Interviewer: What is the target, and where does the binder sit?

Designer: It is a bulb-type lectin domain-containing protein from teleost fish. Our 67-residue helical minibinder sits against two of its loops and the neighbouring strands. All structures and outcomes here are computed predictions, untested by experiment.

Interviewer: Here is the target sequence: MSRNYMSKYDEMRKGDYMWSNNKEYKAVFQEDGNFVIYGWRQMWSSDTAGQRDAYRLCMQDDSNFVMYKRDNKMMWQTKSQAQGFKMCRVYLRNDGNLVVEKDGEEMWNSSSSKGHKQ

And the starting binder: DLERLLREVIRTREPGEAPAEFARALRERGDADAVDRLVRKVFGEYPDVDEFQTDVFVRAARRVVAQ

Predicted structure:
Amino acid sequence: MSRNYMSKYDEMRKGDYMWSNNKEYKAVFQEDGNFVIYGWRQMWSSDTAGQRDAYRLCMQDDSNFVMYKRDNKMMWQTKSQAQGFKMCRVYLRNDGNLVVEKDGEEMWNSSSSKGHKQ
Amino acid sequence: DLERLLREVIRTREPGEAPAEFARALRERGDADAVDRLVRKVFGEYPDVDEFQTDVFVRAARRVVAQ
Repeated sequence: MSRNYMSKYDEMRKGDYMWSNNKEYKAVFQEDGNFVIYGWRQMWSSDTAGQRDAYRLCMQDDSNFVMYKRDNKMMWQTKSQAQGFKMCRVYLRNDGNLVVEKDGEEMWNSSSSKGHKQ
Repeated sequence: DLERLLREVIRTREPGEAPAEFARALRERGDADAVDRLVRKVFGEYPDVDEFQTDVFVRAARRVVAQ
């Protein structure tokens, strides 16, 4: 994926990436299972490197952003679940901050959280 | 010696402010295309640094030279 966002139900596979609209930041789901935000150097990661079973990274309709193993067990999440049936997405800002958003409200951001390994 | 300073910057990769000595050296060089070529040469020696990361650094360095 080469946009700055994922809508609900969108998924990344290893090797997929998002990049900011100003092309200054790239968020990559890496072959080693890590999810990493780069500027000219690594700025943030999910700290999930070394997980060979990491398979998909999903923007869910409950506003949670979740990394799953091939057997569908959760291995990392933002814990940004919210009630209601609303529009949600995750997007990479031009300042390198990754944000989970529901109906315009910020639910989670990478500058304040590494997410939660399971 | 701009190349020496550049090699120190990439070696350390520390978060925080760019060293004032490095920024001054960039402005004194005054040749954005030469800085571009130097950065790409040096960063190309590091297999863990990709073209995106290099491009981001080059754009930042060019902005400093233009100041």

How do they meet?

Designer: The target's W40 is surrounded by binder residues V9, R13, F43, Q53, V56 and F57. The binder's fourth helix also lies against the target loop carrying K23, E24 and Y25.

Interviewer: The first replacement is F52Y. In that helix, F52 touches target K23, E24, Y25, K26 and Y38. What's the predicted effect on binding?

Designer: Negative, and strongly so. The variant has no reliable placement on the target. Tyrosine adds only a hydroxyl, so I infer that a polar tip is poorly accommodated here.

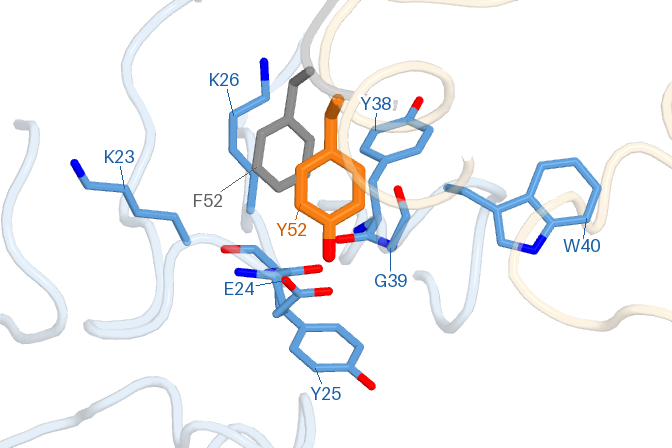
F52Y overlaid on the earlier pose near target K23 to K26 and Y38, with the old side chain gray, the new one orange and target residues blue. In every panel, a dashed line is a polar contact in that particular model; some don't hold up in repeat predictions, and the text doesn't count them.

Interviewer: Next is F52Y+Q53W. Beside F52, binder Q53 rests against target Y38 and W40 and hydrogen-bonds to the W40 backbone. Give me a call: keep, cut, or indifferent?

Designer: Cut; predicted binding worsens greatly, and no dependable pose emerges. F52Y does that alone, so this says little about the tryptophan.

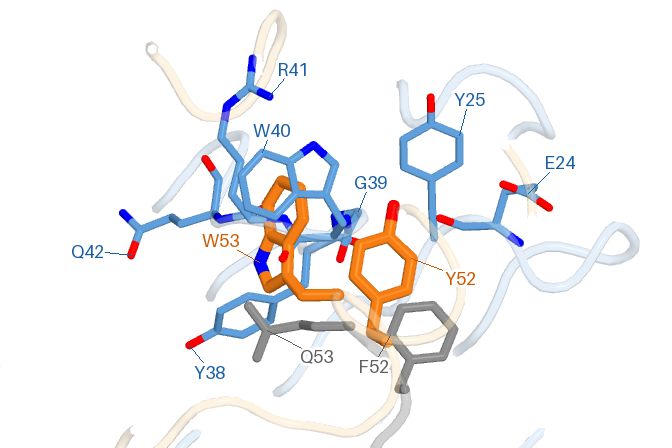
F52Y+Q53W overlaid on the earlier pose near target E24, Y25, Y38 and W40.

Interviewer: Y46L+F52Y pairs the same replacement with one at a binder loop residue that has no steady target contact. Can this variant out-bind the running best?

Designer: No, it is predicted to fall far short. Its placement is again uncertain, and the tyrosine at 52 could explain that without any contribution from Y46L.

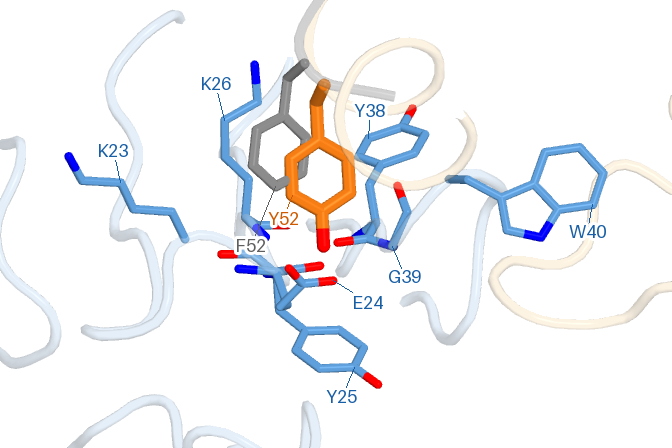
F52Y from Y46L+F52Y, overlaid on the earlier pose near target K23 to K26 and Y38.

Interviewer: Binder A61, in helix 4, makes no lasting contact with the target. What's the effect of A61V?

Designer: Positive in the prediction, so it becomes the running best. V61 doesn't engage the target either, but contacts change elsewhere. Binder I10 meets target W40 as V9 and R13 leave it, and backbone hydrogen bonds form from binder I10 to target R41 and from binder P15 to W40. Valine may adjust how the helices pack, though its own contacts don't explain the gain.

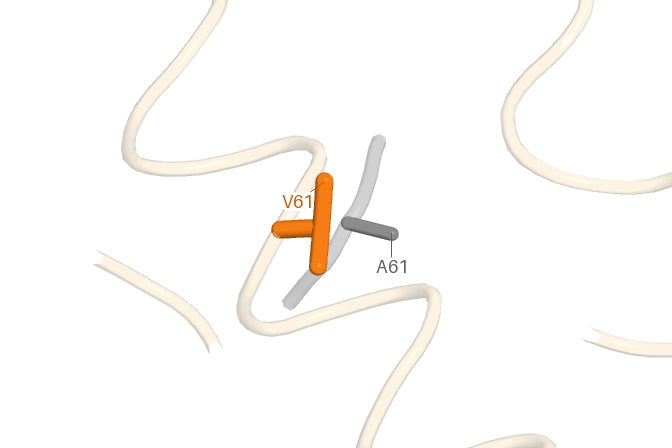
A61V, with no target residue near enough to draw.

Interviewer: With V61 in place, binder F52 touches target K23, Y25, K26 and Y38. Your call on F52Y now?

Designer: Cut; modelled binding worsens sharply, with no trustworthy pose. The hydroxyl seems just as unwelcome in this background.

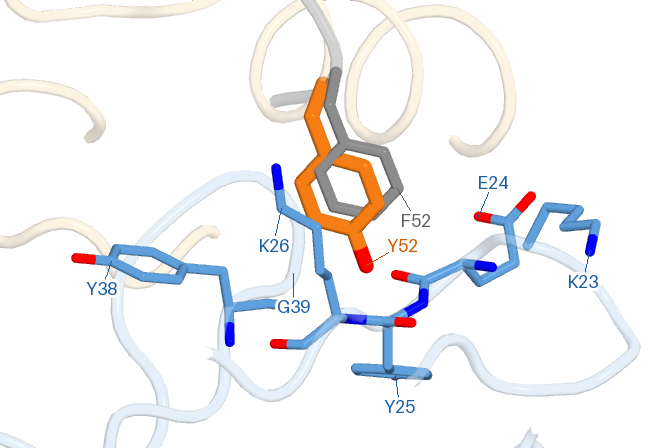
F52Y overlaid on the A61V design's pose near target K23 to K26 and Y38.

Interviewer: Binder Q53 still touches target Y38 and W40 and bonds to the latter's backbone. Can Q53W, without F52Y, out-bind the running best?

Designer: No, the prediction puts it far behind, with no clear docking position. Probably the glutamine's hydrogen bond matters in this design, and the ring doesn't make up for it here.

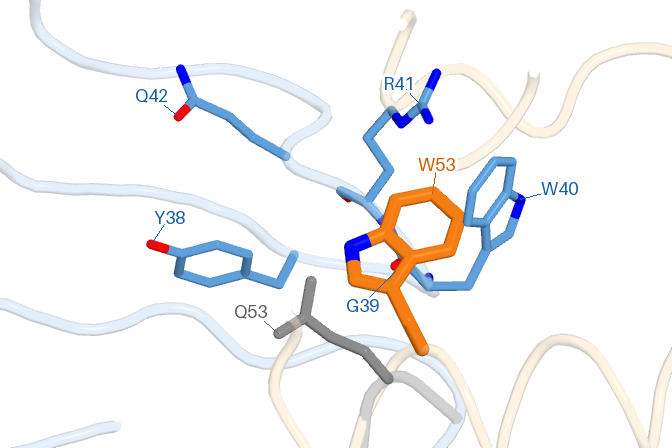
Q53W overlaid on the earlier pose near target Y38 to Q42.

Interviewer: Binder V56, in helix 4, lies against target E24, G39 and W40. What does V56I do to binding?

Designer: The predicted effect is negative. Isoleucine keeps those neighbours and reaches target W19, but binder I10 loses its bond to target R41, and binder D50 its salt bridge to target K26. The extra bulk may nudge the binder aside, at a cost that new packing doesn't repay.

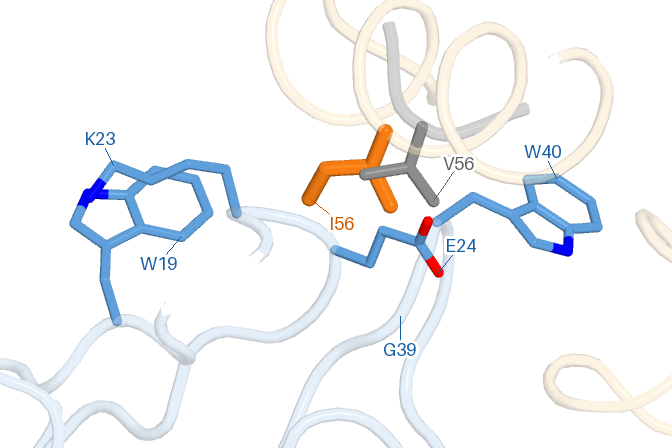
V56I among target W19, E24, G39 and W40.

Interviewer: Q53F replaces the glutamine that meets target Y38 and W40. Keep, cut, or indifferent?

Designer: Cut; expected binding is much worse, and the pose is uncertain. A phenyl ring cannot make the glutamine's hydrogen bond and apparently offers too little in exchange.

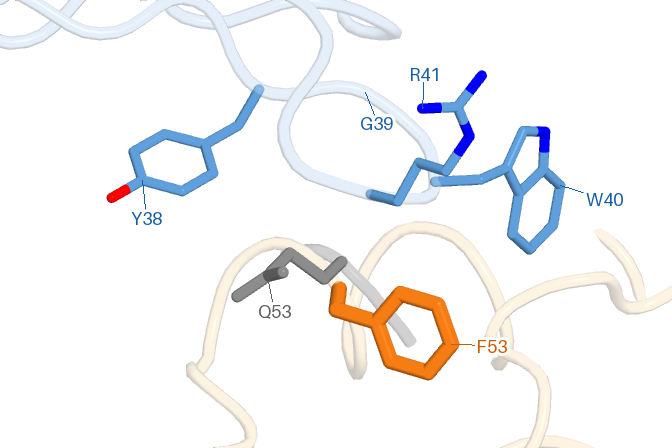
Q53F beside target Y38 to R41.

Interviewer: Binder A18, in helix 2, touches target W40. Can A18I out-bind the running best?

Designer: No, it falls short in the prediction. I18 has no steady target contact, and binder I10 and P15 also come away from W40. Binder V9 returns to that ring, and V9 and R13 make backbone bonds to target R41. The larger side chain likely fits poorly beside W40.

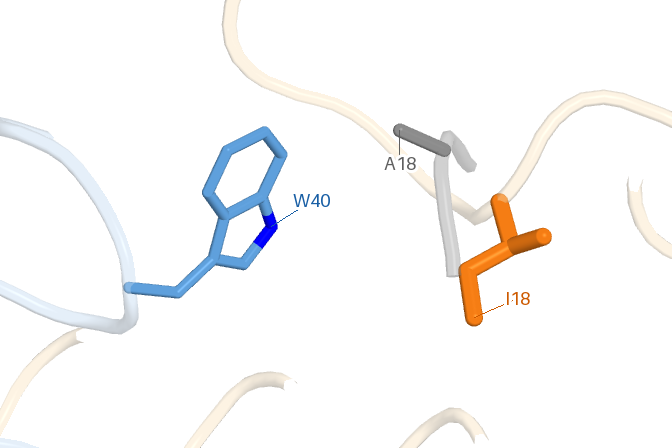
A18I with target W40.

Interviewer: Binder R59, in helix 4, forms a salt bridge with target E24 and a hydrogen bond to the target's K23 backbone. The effect of R59W?

Designer: Negative, by a wide predicted margin. No convincing complex emerges. Tryptophan lacks arginine's positive charge and flexible reach, which plausibly anchor the helix to this loop.

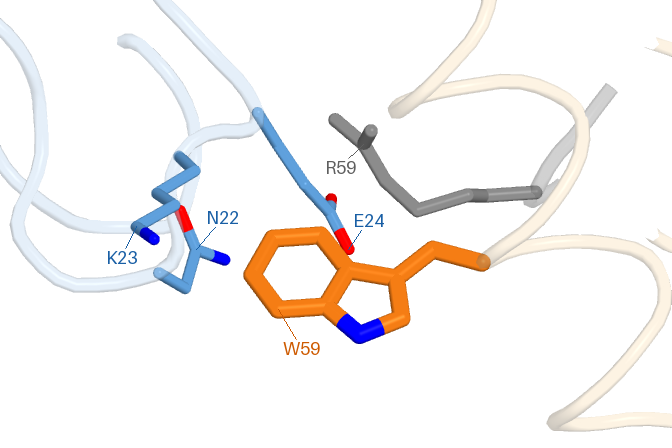
R59W near target N22, K23 and E24.

Interviewer: Binder P15, in helix 2, nestles against target W40 and M43, with a backbone hydrogen bond to W40. What's your call on P15L?

Designer: Cut; computed binding drops steeply, and the binder can't be placed reliably. Proline's compact, rigid ring may hold the backbone where that bond can form.

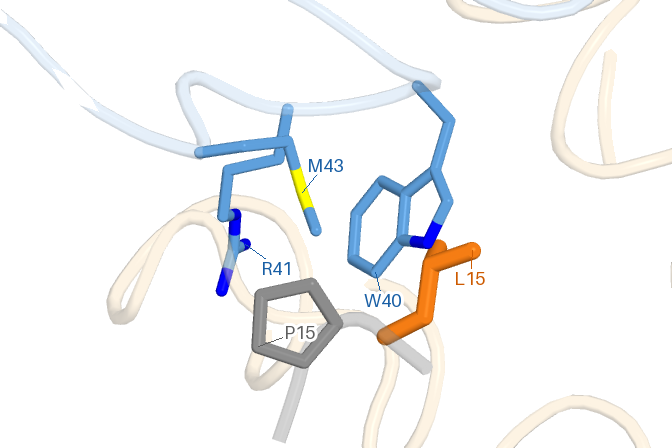
P15L overlaid on the earlier pose near target W40, R41 and M43.

Interviewer: Back to binder Q53, against target Y38 and W40. Can Q53Y out-bind the running best?

Designer: No, it is predicted to trail badly, again without a dependable pose. Tyrosine can hydrogen-bond, but its hydroxyl probably lies in the wrong place to stand in for the glutamine's amide.

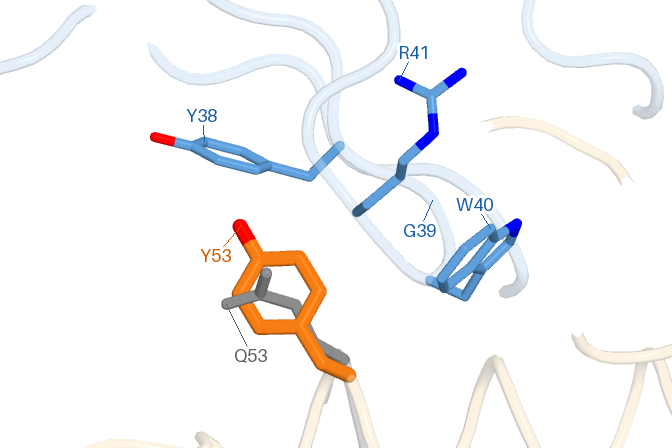
Q53Y beside target Y38 to R41.

Interviewer: Binder A60, in helix 4, has no regular partner on the target. What's the effect of A60Q?

Designer: Positive; predicted binding improves, and the running best now carries A60Q+A61V. Q60 hydrogen-bonds to target E24 and Y25, suggesting that it reaches polar groups alanine cannot. Binder V9 and P19 gain contact with target W40, and binder F52 with target W19, although binder I10 and P15 lose their backbone bonds.

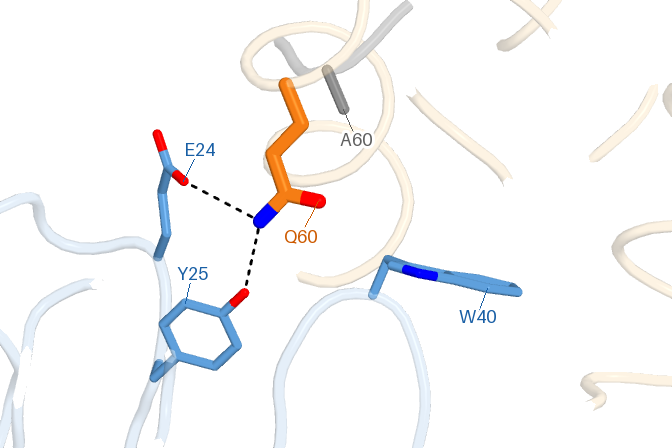
A60Q with target E24, Y25 and W40.

Interviewer: Binder F52 now touches target W19, E24, Y25, K26, Y38 and G39. F52Y this round: keep, cut, or indifferent?

Designer: Cut; predicted binding is far weaker. Tyrosine hydrogen-bonds to the target's K23 backbone but retains only W19 from that packing. Satisfying the hydroxyl may draw the ring out of its seat.

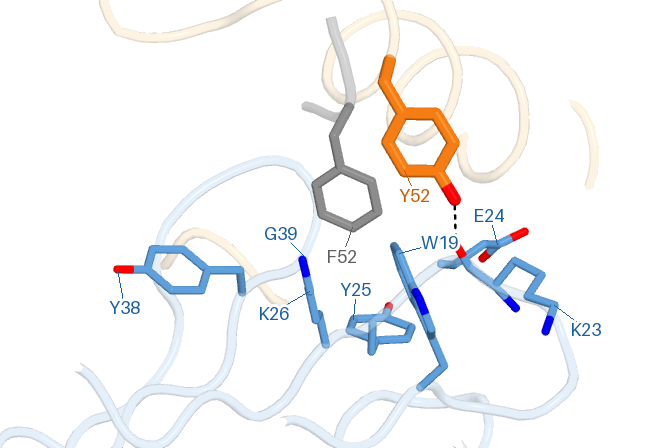
F52Y among target W19, K23 to K26 and Y38.

Interviewer: Next is L38V+Q53W. Binder L38, in helix 3, has no steady target contact, while Q53 touches target W40 and bonds to its backbone. Can the pair out-bind the running best?

Designer: Yes, in the prediction it can, and both are carried forward. The pose shifts, and W53 spreads across target W19, E24, Y38, G39 and W40. Binder I10 and P15 take over from V9, A18 and P19 against W40, while binder V38 stays off the interface. Broad aromatic packing appears to replace the hydrogen bond. Since Q53W fared poorly earlier, it presumably needs L38V, A60Q or both.

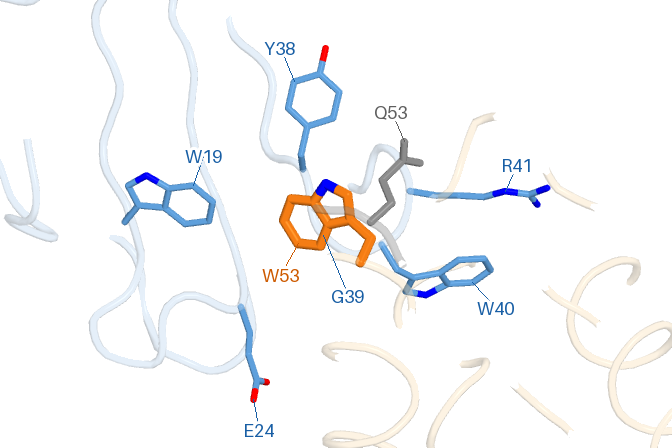
Q53W from L38V+Q53W, with target W19, E24, Y38 and W40.

Interviewer: In this pose, binder V56 touches only target E24. What's the effect of V56H?

Designer: Strongly negative, as modelled, with no credible pose. Histidine is larger and more polar than valine. Taken with isoleucine, that suggests a position suited to a compact side chain.

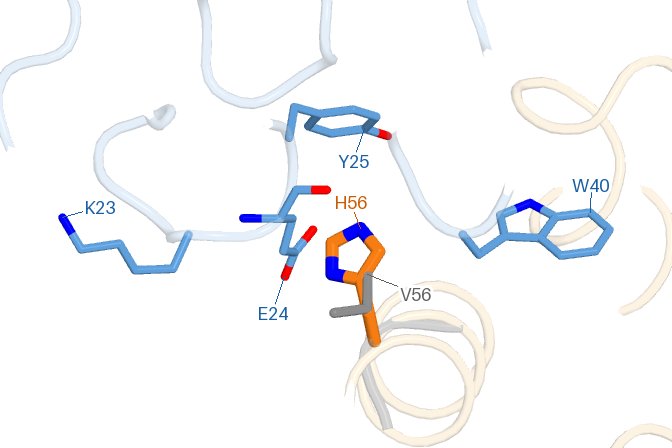
V56H overlaid on the earlier pose near target K23, E24, Y25 and W40.

Interviewer: Binder W53 spans target W19, E24 and Y38 to W40. Give me a call on W53F.

Designer: Cut; predicted binding deteriorates greatly, and the placement becomes unreliable. Being aromatic seems insufficient, perhaps because a single ring cannot cover the same surface.

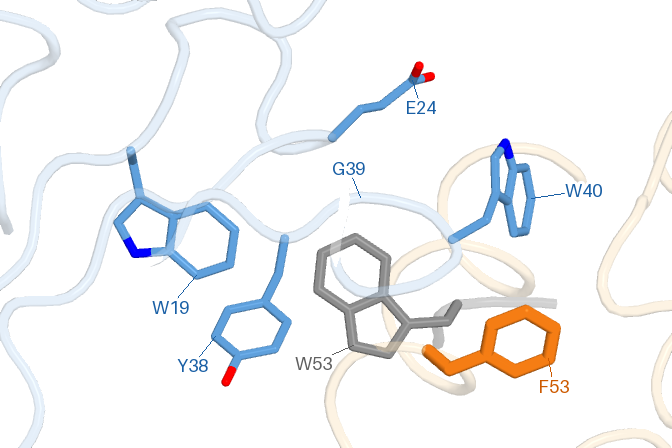
W53F among target W19, E24, Y38 and W40.

Interviewer: W53Q restores the original residue against that same patch. Can it out-bind the running best?

Designer: No, it is expected to fall far short. Glutamine recovers its bond to the target's W40 backbone, and binder A18, P19 and V56 regain W40, but position 53 loses its other partners. Because binder V38 remains, this isolates the tryptophan's value in this background, probably from its wider coverage.

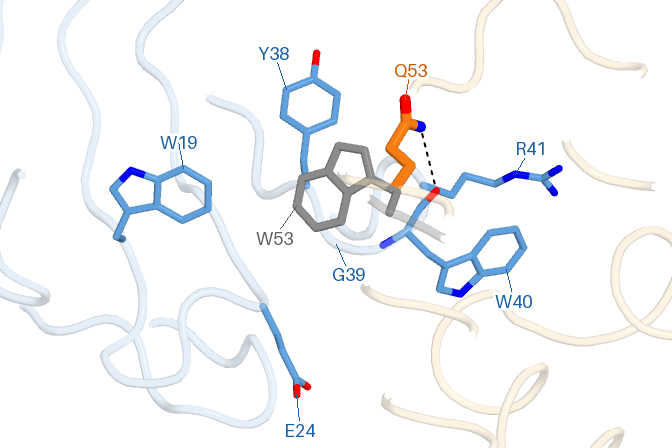
W53Q among target W19, E24, Y38 and W40.

Interviewer: Binder I10, in helix 1, leans on target W40. What's the effect of I10K?

Designer: Negative, by prediction. Lysine still touches W40, binder K10 and T12 make backbone bonds to target R41, and binder A18 meets W40. Those contacts don't explain the loss, though a positive charge near R41 may be unfavorable.

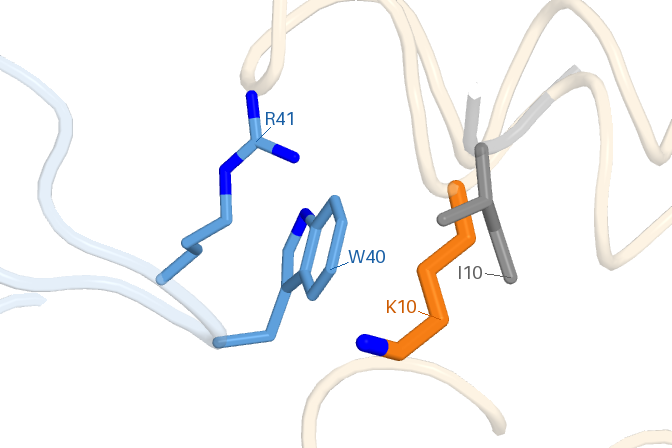
I10K beside target W40 and R41.

Interviewer: Which design is best overall?

Designer: The one with L38V+Q53W+A60Q+A61V. It is predicted to bind far better than the start, and its interface is modelled with confidence.

Its sequence is: DLERLLREVIRTREPGEAPAEFARALRERGDADAVDRVVRKVFGEYPDVDEFWTDVFVRQVRRVVAQ

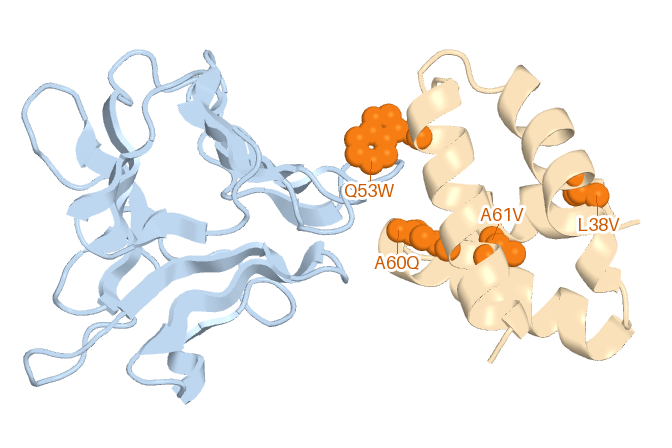
The whole final complex, with the target pale blue, the binder pale orange and the side chains changed by L38V+Q53W+A60Q+A61V as orange spheres.

Interviewer: So what does this target want from a binder?

Designer: The predictions favor a nonpolar enclosure for target W40, supplied by binder I10, P15, F43, W53 and F57, with a backbone hydrogen bond from the proline. Binder position 53 does best with tryptophan, which also reaches target W19 and Y38, but that benefit appears only with binder V38 and Q60 present. Phenylalanine suits position 52, against target W19, and valine suits 56. Valine at 61 seems to help indirectly.

Around target E24, they favor long polar side chains: binder R59 and R63 form salt bridges with it, and Q60 hydrogen-bonds to it and to target Y25.

On the binder, they argue against tyrosine at 52, single-ring aromatics at 53, extra bulk at 18 or 56, lysine at 10, leucine at 15 and tryptophan at 59. They also favor judging each replacement in its current surroundings, since added contacts can accompany a loss, and a side chain that hurts one design can help another.